Engineer: The target is a DUF3310 domain-containing protein from unclassified Caudoviricetes.
Target sequence: MNKDMVNHPSHYNKGKYEVIDVIEDWRLGFSLGNAIKYIARCEHKGNKKQDLEKAMFYVKRFYEKQIQEPLHEEGYNIKLENVLNDWGLSPMLTLSIYYIYRYALGLEHINIMIEVHRLLSIESEKEE
Starting antibody Fv, heavy chain (H:) and light chain (L:): VH: QVQLVESGGGVVQPGRSLRLSCAASGFTISDYHMHWVRQTTGKGLEWVAIITANGGRKYYADSVKGRLTISRDNSKNTLYLQMNSLRVEDTALYYCAREDKLPNSSFLEILIWGQGTMVTVSS VL: DIQMTQSPSTLSASVGDRVTITCRASQSILIILAWYQQKPGKAPNLLIYKASSLHSGVPSRFSGSGSGTEFTLTISSLQPDDFATYYCQQPLDLYTFGQGTRVEIK

Structure prediction before any mutation:
């Protein structure tokens, strides 16, 4: 999908925070990394409900498997406030990212993923 | 009964060090996120540091980074604040505090506070 | 760092008055805002979390509103027990308190 690179090369470089850079800096594993990916893209790709269902799947997978993620010595330099200002997401999606961020920093118990799933579900229902 | 009792405050000269203690009773300190929060007449409340439950991850306000260190001793059920290179602006009442999950909510907030211990940094 | 600015710094009011305190964040913090009450010589007590949710045991005359960068704490009918200092606090990116608003009698 390089339509923007062909037509408007300088425009595709205007995003400040790429999803992959956020995932890597917050040291997120496969499940929560995918959850962030689908949350970040859902308002921009024309399949919002489907993307939210994918995000919910990965959050549920993370919680049901009781995945243990170690805290790393390095990383955690990208500030949540800057990501949220850059991405401009709806309140429910923003709160979902807030909880995932707090979990990544060790500030939340894994049970917070039940609340993340609930918030994503509420946002998904707005599409119908 | 859940209780936090701070101690170790006093009057010290700029550039000196001081260690604050917070004895916890009625709960296991490593089960909760624990905070230091300080208070002055001019600035009011100022968050200083957190040490997380499990794993003991530490975060600091920018104003104290590199000078103040939060730690705990689980065998003594005690939280500490090591304060080095003290400055006049570190003069404050220092509270130890426990972060709790709110009833019927996913939110965590600072709910249990000690009485505070006074630190005065002056020439 | 997210700065939190309260207004007014001091407010004089009588029992029965409607009191409004404003808190401004330097950046959007959505609804992730708490209000604390502190009486002289006592530790702070939580009043409101998530901008508008009342903490257990807090009287219904307290209410919170707002989102983004502007937030309001309202006391609908001031009682003698409500003369205190009020702090807003953001827990979105670590923690920052406002400078406080002291509510005084008369």
């Amino acid at each position: 999908m390089n339509k923007d690179m062909v037509n408007h090369p300088s425009h595709y470089n205007k995003g400040k925070y790429e999803v992959i850079d956020v995932i890597e800096d917050w040291r997120l594993g496969f499940s929560l990394g995918n959850a962030i990916k689908y949350i970040a893209r859902c308002e921009h790709k024309g399949n919002k409900k489907q993307d939210l269902e994918k995000a919910m799947f990965y959050v549920k997978r993370f919680y049901e498997k009781q995945i243990q993620e170690p805290l790393h010595e390095e990383g955690y330099n990208i500030k949540l406030e800057n990501v949220l200002n850059d991405w401009g997401l709806s309140p429910m999606l923003t709160l979902s990212i807030y909880y995932i961020y707090r979990y990544a920093l060790g500030l939340e118990h894994i049970n917070i993923m039940i609340e993340v799933h609930r918030l994503l579900s509420i946002e998904s229902e707005k599409e119908e | 009964q859940v209780q936090l009792v701070e101690s170790g405050g006093g009057v010290v000269q700029p550039g000196r060090s001081l260690r604050l203690s917070c004895a916890a009773s009625g709960f296991t300190i490593s089960d909760y996120h624990m905070h230091w929060v300080r208070q002055t007449t001019g600035k009011g409340l100022e968050w200083v540091a957190i040490i997380t439950a499990n794993g003991g991850r530490k975060y600091y306000a920018d104003s104290v980074k590199g000078r103040l260190t939060i730690s705990r001793d689980n065998s003594k059920n005690t939280l500490y604040l090591q304060m080095n290179s003290l400055r006049v602006e570190d003069t404050a009442l220092y509270y130890c505090a426990r972060e709790d999950k709110l009833p019927n909510s996913s939110f965590l907030e600072i709910l249990i506070w000690g009485q505070g211990t006074m630190v005065t940094v002056s020439s | 760092d997210i700065q939190m600015t309260q207004s007014p710094s001091t407010l004089s009011a009588s029992v029965g008055d409607r009191v409004t305190i404003t808190c401004r964040a330097s950046q959007s913090i959505l609804i992730i805002l708490a209000w604390y009450q502190q009486k002289p010589g006592k530790a702070p007590n939580l009043l409101i979390y998530k901008a508008s949710s009342l903490h257990s045991g807090v009287p219904s005359r307290f209410s919170g509103s707002g989102s983004g960068t502007e937030f309001t704490l309202t006391i609908s009918s001031l009682q003698p027990d409500d003369f205190a200092t009020y702090y807003c606090q953001q827990p979105l990116d670590l923690y920052t308190f406002g400078q406080g608003t002291r509510v005084e009698i008369k």
Every structure and every binding effect discussed here is computed; none has been measured.

Engineer: Counting residues sequentially along each chain, the first mutant is H:N54R + H:F107N + L:L30I. In the second heavy-chain CDR, H:Asn54 has no steady target contact. In the third, H:Phe107 only grazes the target's Tyr99. In the first light-chain CDR, L:Leu30 packs against the target's Thr94. If these mutations were adopted, would they be worth keeping for binding purposes?

Analyst: Yes, predicted binding improves with them, so all three enter the working design. H:Arg54 now hydrogen-bonds to the backbone of the target's Glu69 and Tyr103 and packs against Leu71 and Tyr103. H:Asn107 hydrogen-bonds to Tyr99, and L:Ile30 stays against Thr94. Arginine's longer side chain probably reaches what asparagine could not, but the trio was tested together, so no single mutation earns the credit.

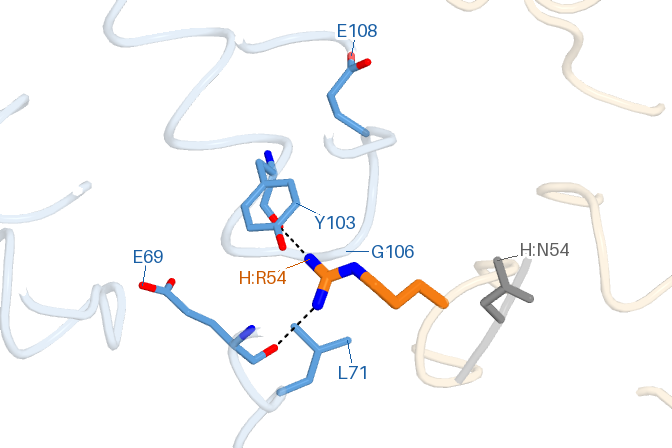
H:N54R with the target's Glu69, Leu71, Tyr103, Gly106 and Glu108; the old side chain is gray, the new one orange and the target's residues blue. These views use one predicted model apiece and draw its polar contacts as dashes; a bond that most other predictions lack is treated as absent in the text.

Engineer: Next is L:I32Y + L:P91V. L:Ile32, in the first light-chain CDR, packs against the target's Leu95 and Tyr98. L:Pro91, in the third, makes a backbone hydrogen bond to Tyr98. How's binding affected by this mutant?

Analyst: Negatively, according to the prediction, and the working design stays as it was. Yet L:Tyr32 still packs against Leu95 and Tyr98, and L:Val91 keeps the backbone hydrogen bond. Elsewhere, L:Lys50 loses its salt bridge with the target's Glu115. The contacts don't clearly explain the decline, or say which mutation matters more.

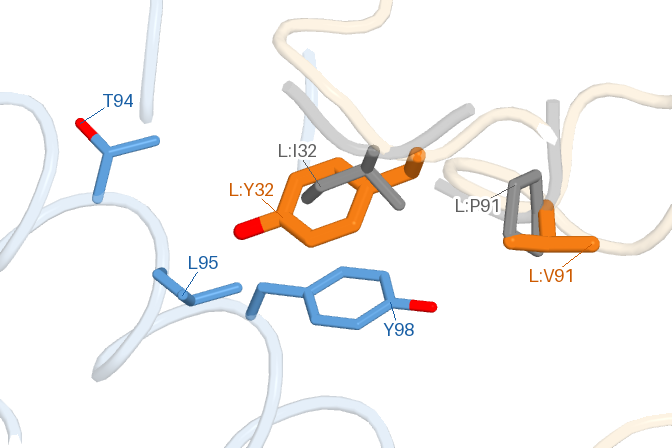
L:I32Y and L:P91V with the target's Thr94, Leu95 and Tyr98.

Engineer: Now H:N107S, in the third heavy-chain CDR, where H:Asn107 hydrogen-bonds to the target's Tyr99. Assess whether it damages binding to the target.

Analyst: It doesn't; binding is predicted to be stable. The mutation isn't carried forward. H:Ser107 has no steady target contact, so the hydrogen bond to Tyr99 is gone, and L:Lys50 again loses its salt bridge with Glu115. Serine is shorter than asparagine, which may be why it falls short of Tyr99. That hydrogen bond seems to add little by itself.

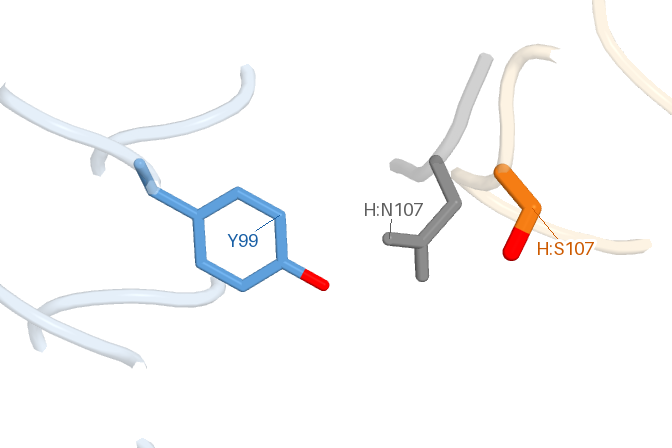
H:N107S beside the target's Tyr99.

Engineer: Back to the second heavy-chain CDR, with H:R54F. H:Arg54 hydrogen-bonds to the backbone of the target's Glu69 and Tyr103, and packs against Leu71 and Tyr103. Tell me what the mutation does to affinity for the target.

Analyst: Leaves it about unchanged, by prediction, so H:Arg54 stays. H:Phe54 turns to other neighbours, packing against the target's Gly106, Leu107, Glu108 and His109. A large aromatic side chain can plausibly make up in packing what it gives up in hydrogen bonds. H:Asp62 and L:Asp1 also gain salt bridges with the target's Lys79.

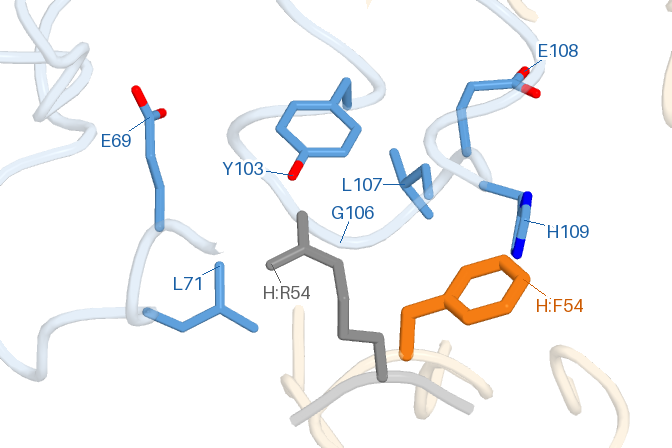
H:R54F with the target's Glu69, Leu71, Tyr103, Gly106, Leu107, Glu108 and His109.

Engineer: Consider H:S106G, in the third heavy-chain CDR. H:Ser106 packs against the target's Ile112. In a hypothetical where the working design acquires this mutation, which direction would binding move?

Analyst: Downward, most likely, on the computed ranking; the working design keeps its serine. H:Gly106 makes only fleeting contact with the target's Glu108 and Ile112. Glycine has no side chain to pack with, which probably contributes. Contacts also go missing elsewhere, including the salt bridge from L:Lys50 to Glu115.

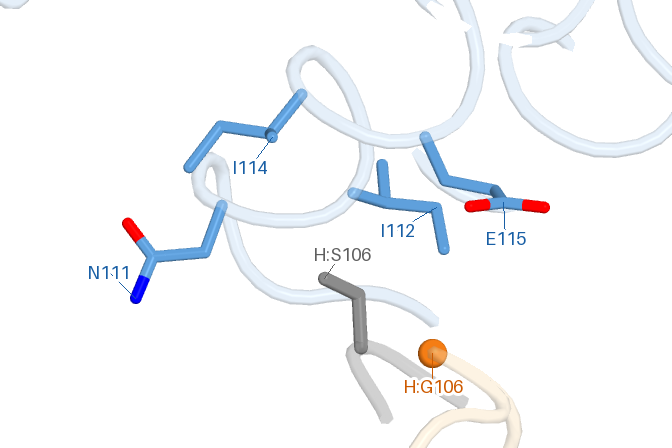
H:S106G with the target's Asn111, Ile112, Ile114 and Glu115.

Engineer: The same position changes again in H:S106T + H:L108D + L:Y95F. H:Ser106 packs against the target's Ile112, and H:Leu108, in the same CDR, against Glu108. L:Tyr95, in the third light-chain CDR, hydrogen-bonds to Arg102. How would you characterise the impact of this mutant on the bound state?

Analyst: The bound state is predicted to be destabilised, and none of the three is adopted. H:Thr106 packs against the target's Glu115 instead of Ile112, H:Asp108 has no steady contact, and L:Phe95 merely brushes Arg102. Phenylalanine lacks the hydroxyl tyrosine offers, so losing that hydrogen bond may contribute. The mutant can't show how the harm divides among its three mutations.

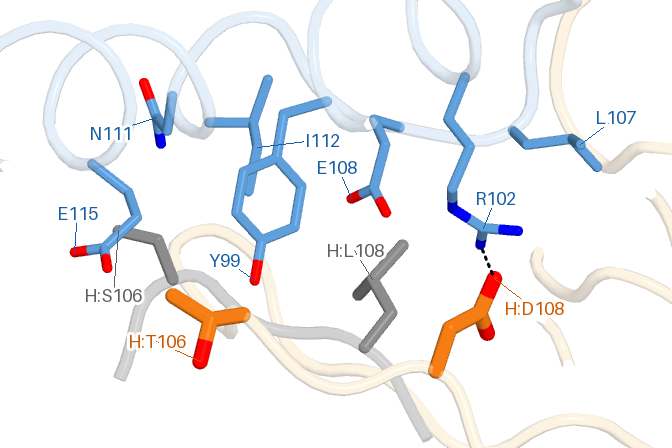
H:S106T and H:L108D with the target's Tyr99, Arg102, Leu107, Glu108, Asn111, Ile112 and Glu115.

Engineer: Then H:Y59F, in the second heavy-chain CDR. H:Tyr59 hydrogen-bonds to the backbone of the target's Leu105 and packs against Leu105 and Leu107. Would the mutation be worth keeping for binding purposes?

Analyst: Not especially; predicted binding barely changes, and tyrosine remains in the working design. H:Phe59 still packs against Leu107 but loses the hydrogen bond and the packing on Leu105. The aromatic ring shared by both residues probably matters more here than the hydroxyl.

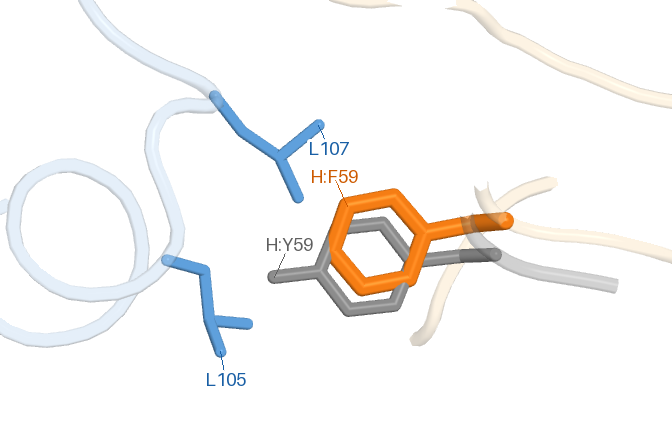
H:Y59F with the target's Leu105 and Leu107.

Engineer: In the third light-chain CDR, L:Leu92 packs against the target's Leu80 and Tyr98. How's binding affected by L:L92Y?

Analyst: Positively, and by a large predicted margin. L:Tyr92 joins the working design. It packs against the same two residues, Leu80 and Tyr98, while some contacts elsewhere disappear, including a salt bridge between H:Glu99 and the target's Arg102. The contact list therefore doesn't account for the size of the gain. A larger, aromatic side chain may simply suit this greasy patch better than leucine.

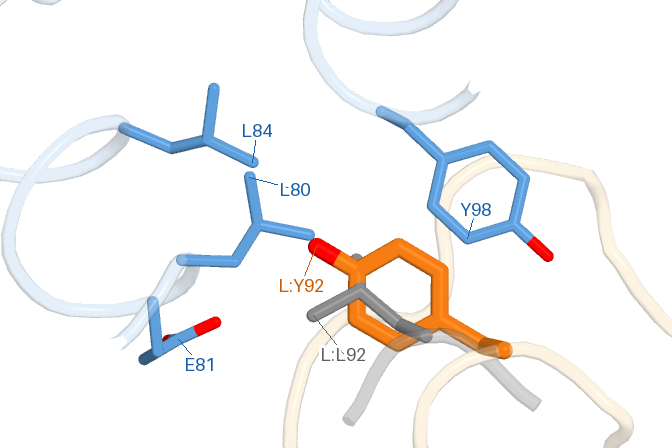
L:L92Y with the target's Leu80, Glu81, Leu84 and Tyr98.

Engineer: The next mutant is H:H33N + L:P91R. H:His33, in the first heavy-chain CDR, hydrogen-bonds to the backbone of the target's Leu107 and packs against that residue. L:Pro91 makes backbone hydrogen bonds to the target's Tyr98 and Arg102. Assess whether the pair damages binding.

Analyst: It doesn't; binding is predicted to improve, and both mutations are carried forward. H:Asn33 keeps the hydrogen bond to Leu107's backbone. L:Arg91 keeps its backbone hydrogen bond to Tyr98 but lies close to Arg102, a like charge. Meanwhile L:Tyr95 regains a hydrogen bond to Arg102, and L:Tyr92 now packs against Leu84 too. Those gains may outweigh the charge clash, though the pair doesn't reveal which mutation helps.

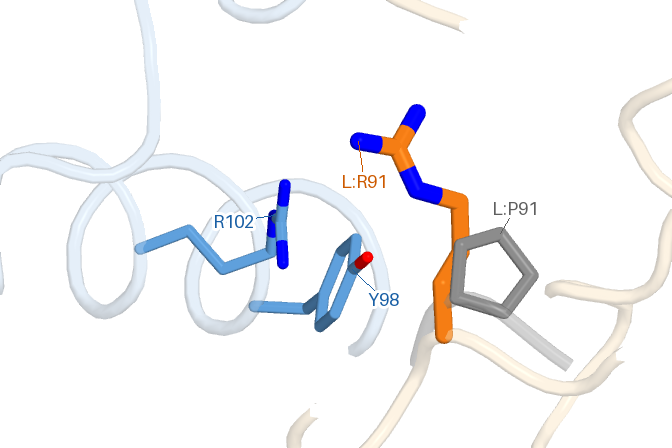
L:P91R with the target's Tyr98 and Arg102.

Engineer: Now L:K50R, in the second light-chain CDR. L:Lys50 forms a salt bridge with the target's Glu115 and sits near the like-charged Arg118. What does the mutation do to affinity for the target?

Analyst: It leaves predicted affinity about where it was, so lysine stays. L:Arg50 retains the salt bridge and the nearby like charge, and adds a hydrogen bond to the target's Tyr99. Both residues are positively charged, which likely explains why the swap matters so little.

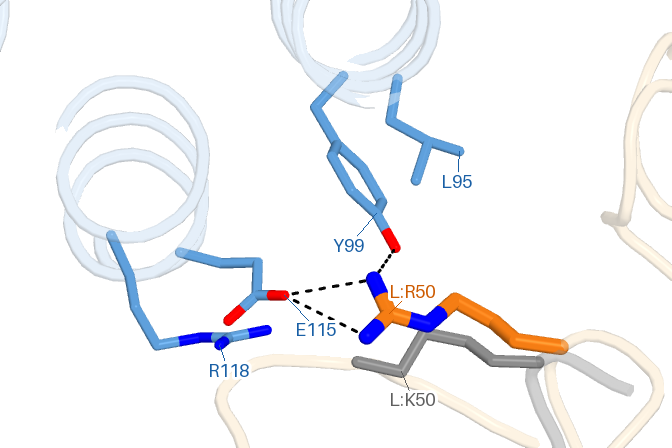
L:K50R with the target's Leu95, Tyr99, Glu115 and Arg118.

Engineer: Take H:R54P + H:N107H. H:Arg54 packs against the target's Leu71 and Tyr103 and hydrogen-bonds to Tyr103's backbone. H:Asn107 hydrogen-bonds to Tyr99. If the working design acquires both, which direction would binding move?

Analyst: Downward, most likely, and a long way by prediction. Neither is adopted. H:Pro54 packs against Leu71 and Gly106 without the hydrogen bond, while H:His107 still hydrogen-bonds to Tyr99. Proline is much smaller than arginine or phenylalanine, so lost reach at position 54 is a plausible cause, but the pair leaves histidine's share unknown.

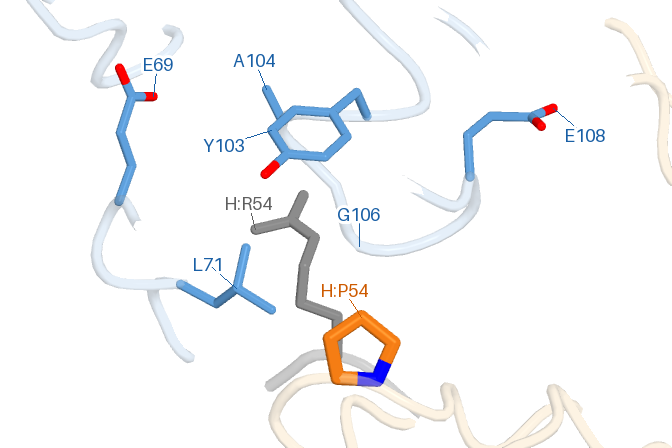
H:R54P with the target's Glu69, Leu71, Tyr103, Ala104, Gly106 and Glu108.

Engineer: Next, L:I30K + L:R91G. L:Ile30 packs against the target's Thr94 and Leu95. L:Arg91 has its backbone hydrogen bond to Tyr98 and its like-charged neighbour, Arg102. How would you characterise the impact on the bound state?

Analyst: The bound state is predicted to be essentially unaltered, and the working design doesn't change. L:Lys30 forms a salt bridge with the target's Glu81 and still packs against Thr94, but leaves Leu95. L:Gly91 keeps the backbone hydrogen bond. The new charge pairing may offset the lost packing, though the two mutations could also be masking each other.

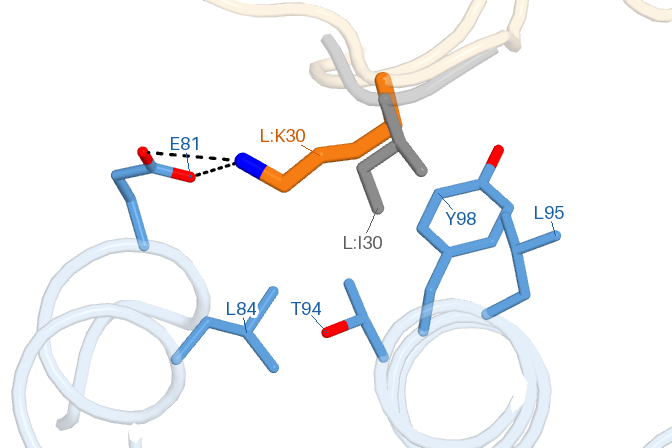
L:I30K with the target's Glu81, Leu84, Thr94, Leu95 and Tyr98.

Engineer: H:S106L returns to the third heavy-chain CDR. H:Ser106 now hydrogen-bonds to the backbone of the target's Asn111 and packs against Ile112. Is the mutation worth keeping for binding?

Analyst: Not especially; binding is predicted to hold level, and serine stays. H:Leu106 packs against Asn111, Ile114 and Glu115. Its larger greasy side chain probably compensates for the hydrogen bond it cannot make.

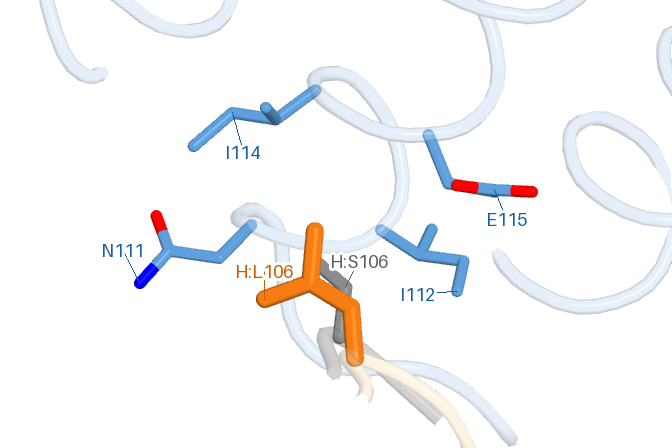
H:S106L with the target's Asn111, Ile112, Ile114 and Glu115.

Engineer: And H:N33K + L:L94K? H:Asn33 hydrogen-bonds to the backbone of the target's Leu107, and L:Leu94, in the third light-chain CDR, only skims Leu107. How's binding affected?

Analyst: Negatively, with a large predicted loss; both mutations are left out. H:Lys33 keeps the hydrogen bond and packs against Leu107, but comes close to the target's Arg102. L:Lys94 has no steady contact. Repulsion between H:Lys33 and Arg102 is a likely contributor, although L:Lys94 can't be ruled out.

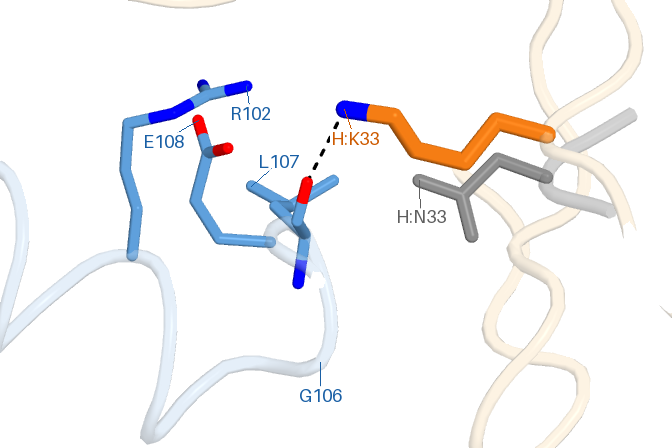
H:N33K with the target's Arg102, Gly106, Leu107 and Glu108.

Engineer: Which design stands as the overall best?

Analyst: The one carrying H:H33N, H:N54R, H:F107N, L:L30I, L:P91R and L:L92Y, predicted to bind far better than the start.
Final design: VH: QVQLVESGGGVVQPGRSLRLSCAASGFTISDYNMHWVRQTTGKGLEWVAIITARGGRKYYADSVKGRLTISRDNSKNTLYLQMNSLRVEDTALYYCAREDKLPNSSNLEILIWGQGTMVTVSS VL: DIQMTQSPSTLSASVGDRVTITCRASQSIIIILAWYQQKPGKAPNLLIYKASSLHSGVPSRFSGSGSGTEFTLTISSLQPDDFATYYCQQRYDLYTFGQGTRVEIK

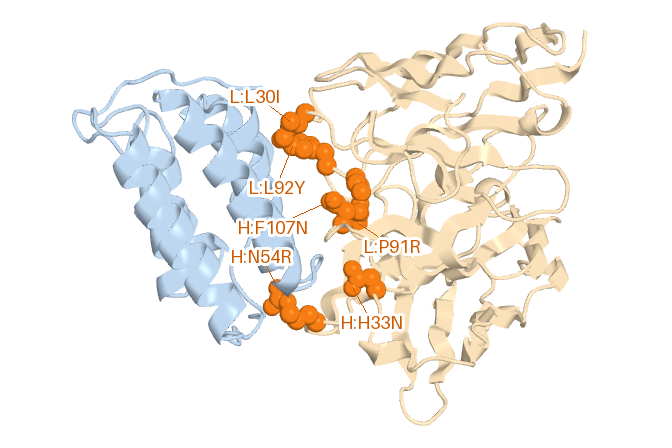
The whole final complex, with the target pale blue, the binder pale orange and the side chains that differ from the start as orange spheres.

Engineer: So what does this target want from a binder?

Analyst: The predictions favor, above all, a large aromatic at L:92 against the target's Leu80, Leu84 and Tyr98; that is the clearest single gain. Beside it, L:Ile32 covers Leu95 and Tyr98, and replacing it with tyrosine looks unwise, though that was tested only alongside L:P91V. L:91 works through its backbone, and arginine or glycine seems acceptable there. L:30 appears to accept isoleucine or lysine, and L:50 suits a positive charge facing Glu115.

On the heavy chain, H:54 favors a side chain with reach, arginine or phenylalanine, over the Leu71 to His109 stretch; proline is best avoided, with some doubt because it came with H:N107H. H:59 wants an aromatic ring, hydroxyl optional. H:106 takes serine or leucine but not glycine, while threonine is unresolved. At H:107, asparagine and serine are predicted to serve equally well. H:33 suits asparagine, touching Leu107's backbone. Lysine there risks repulsion from Arg102, and keeping L:Tyr95 to hydrogen-bond with that arginine seems prudent, though neither point was isolated.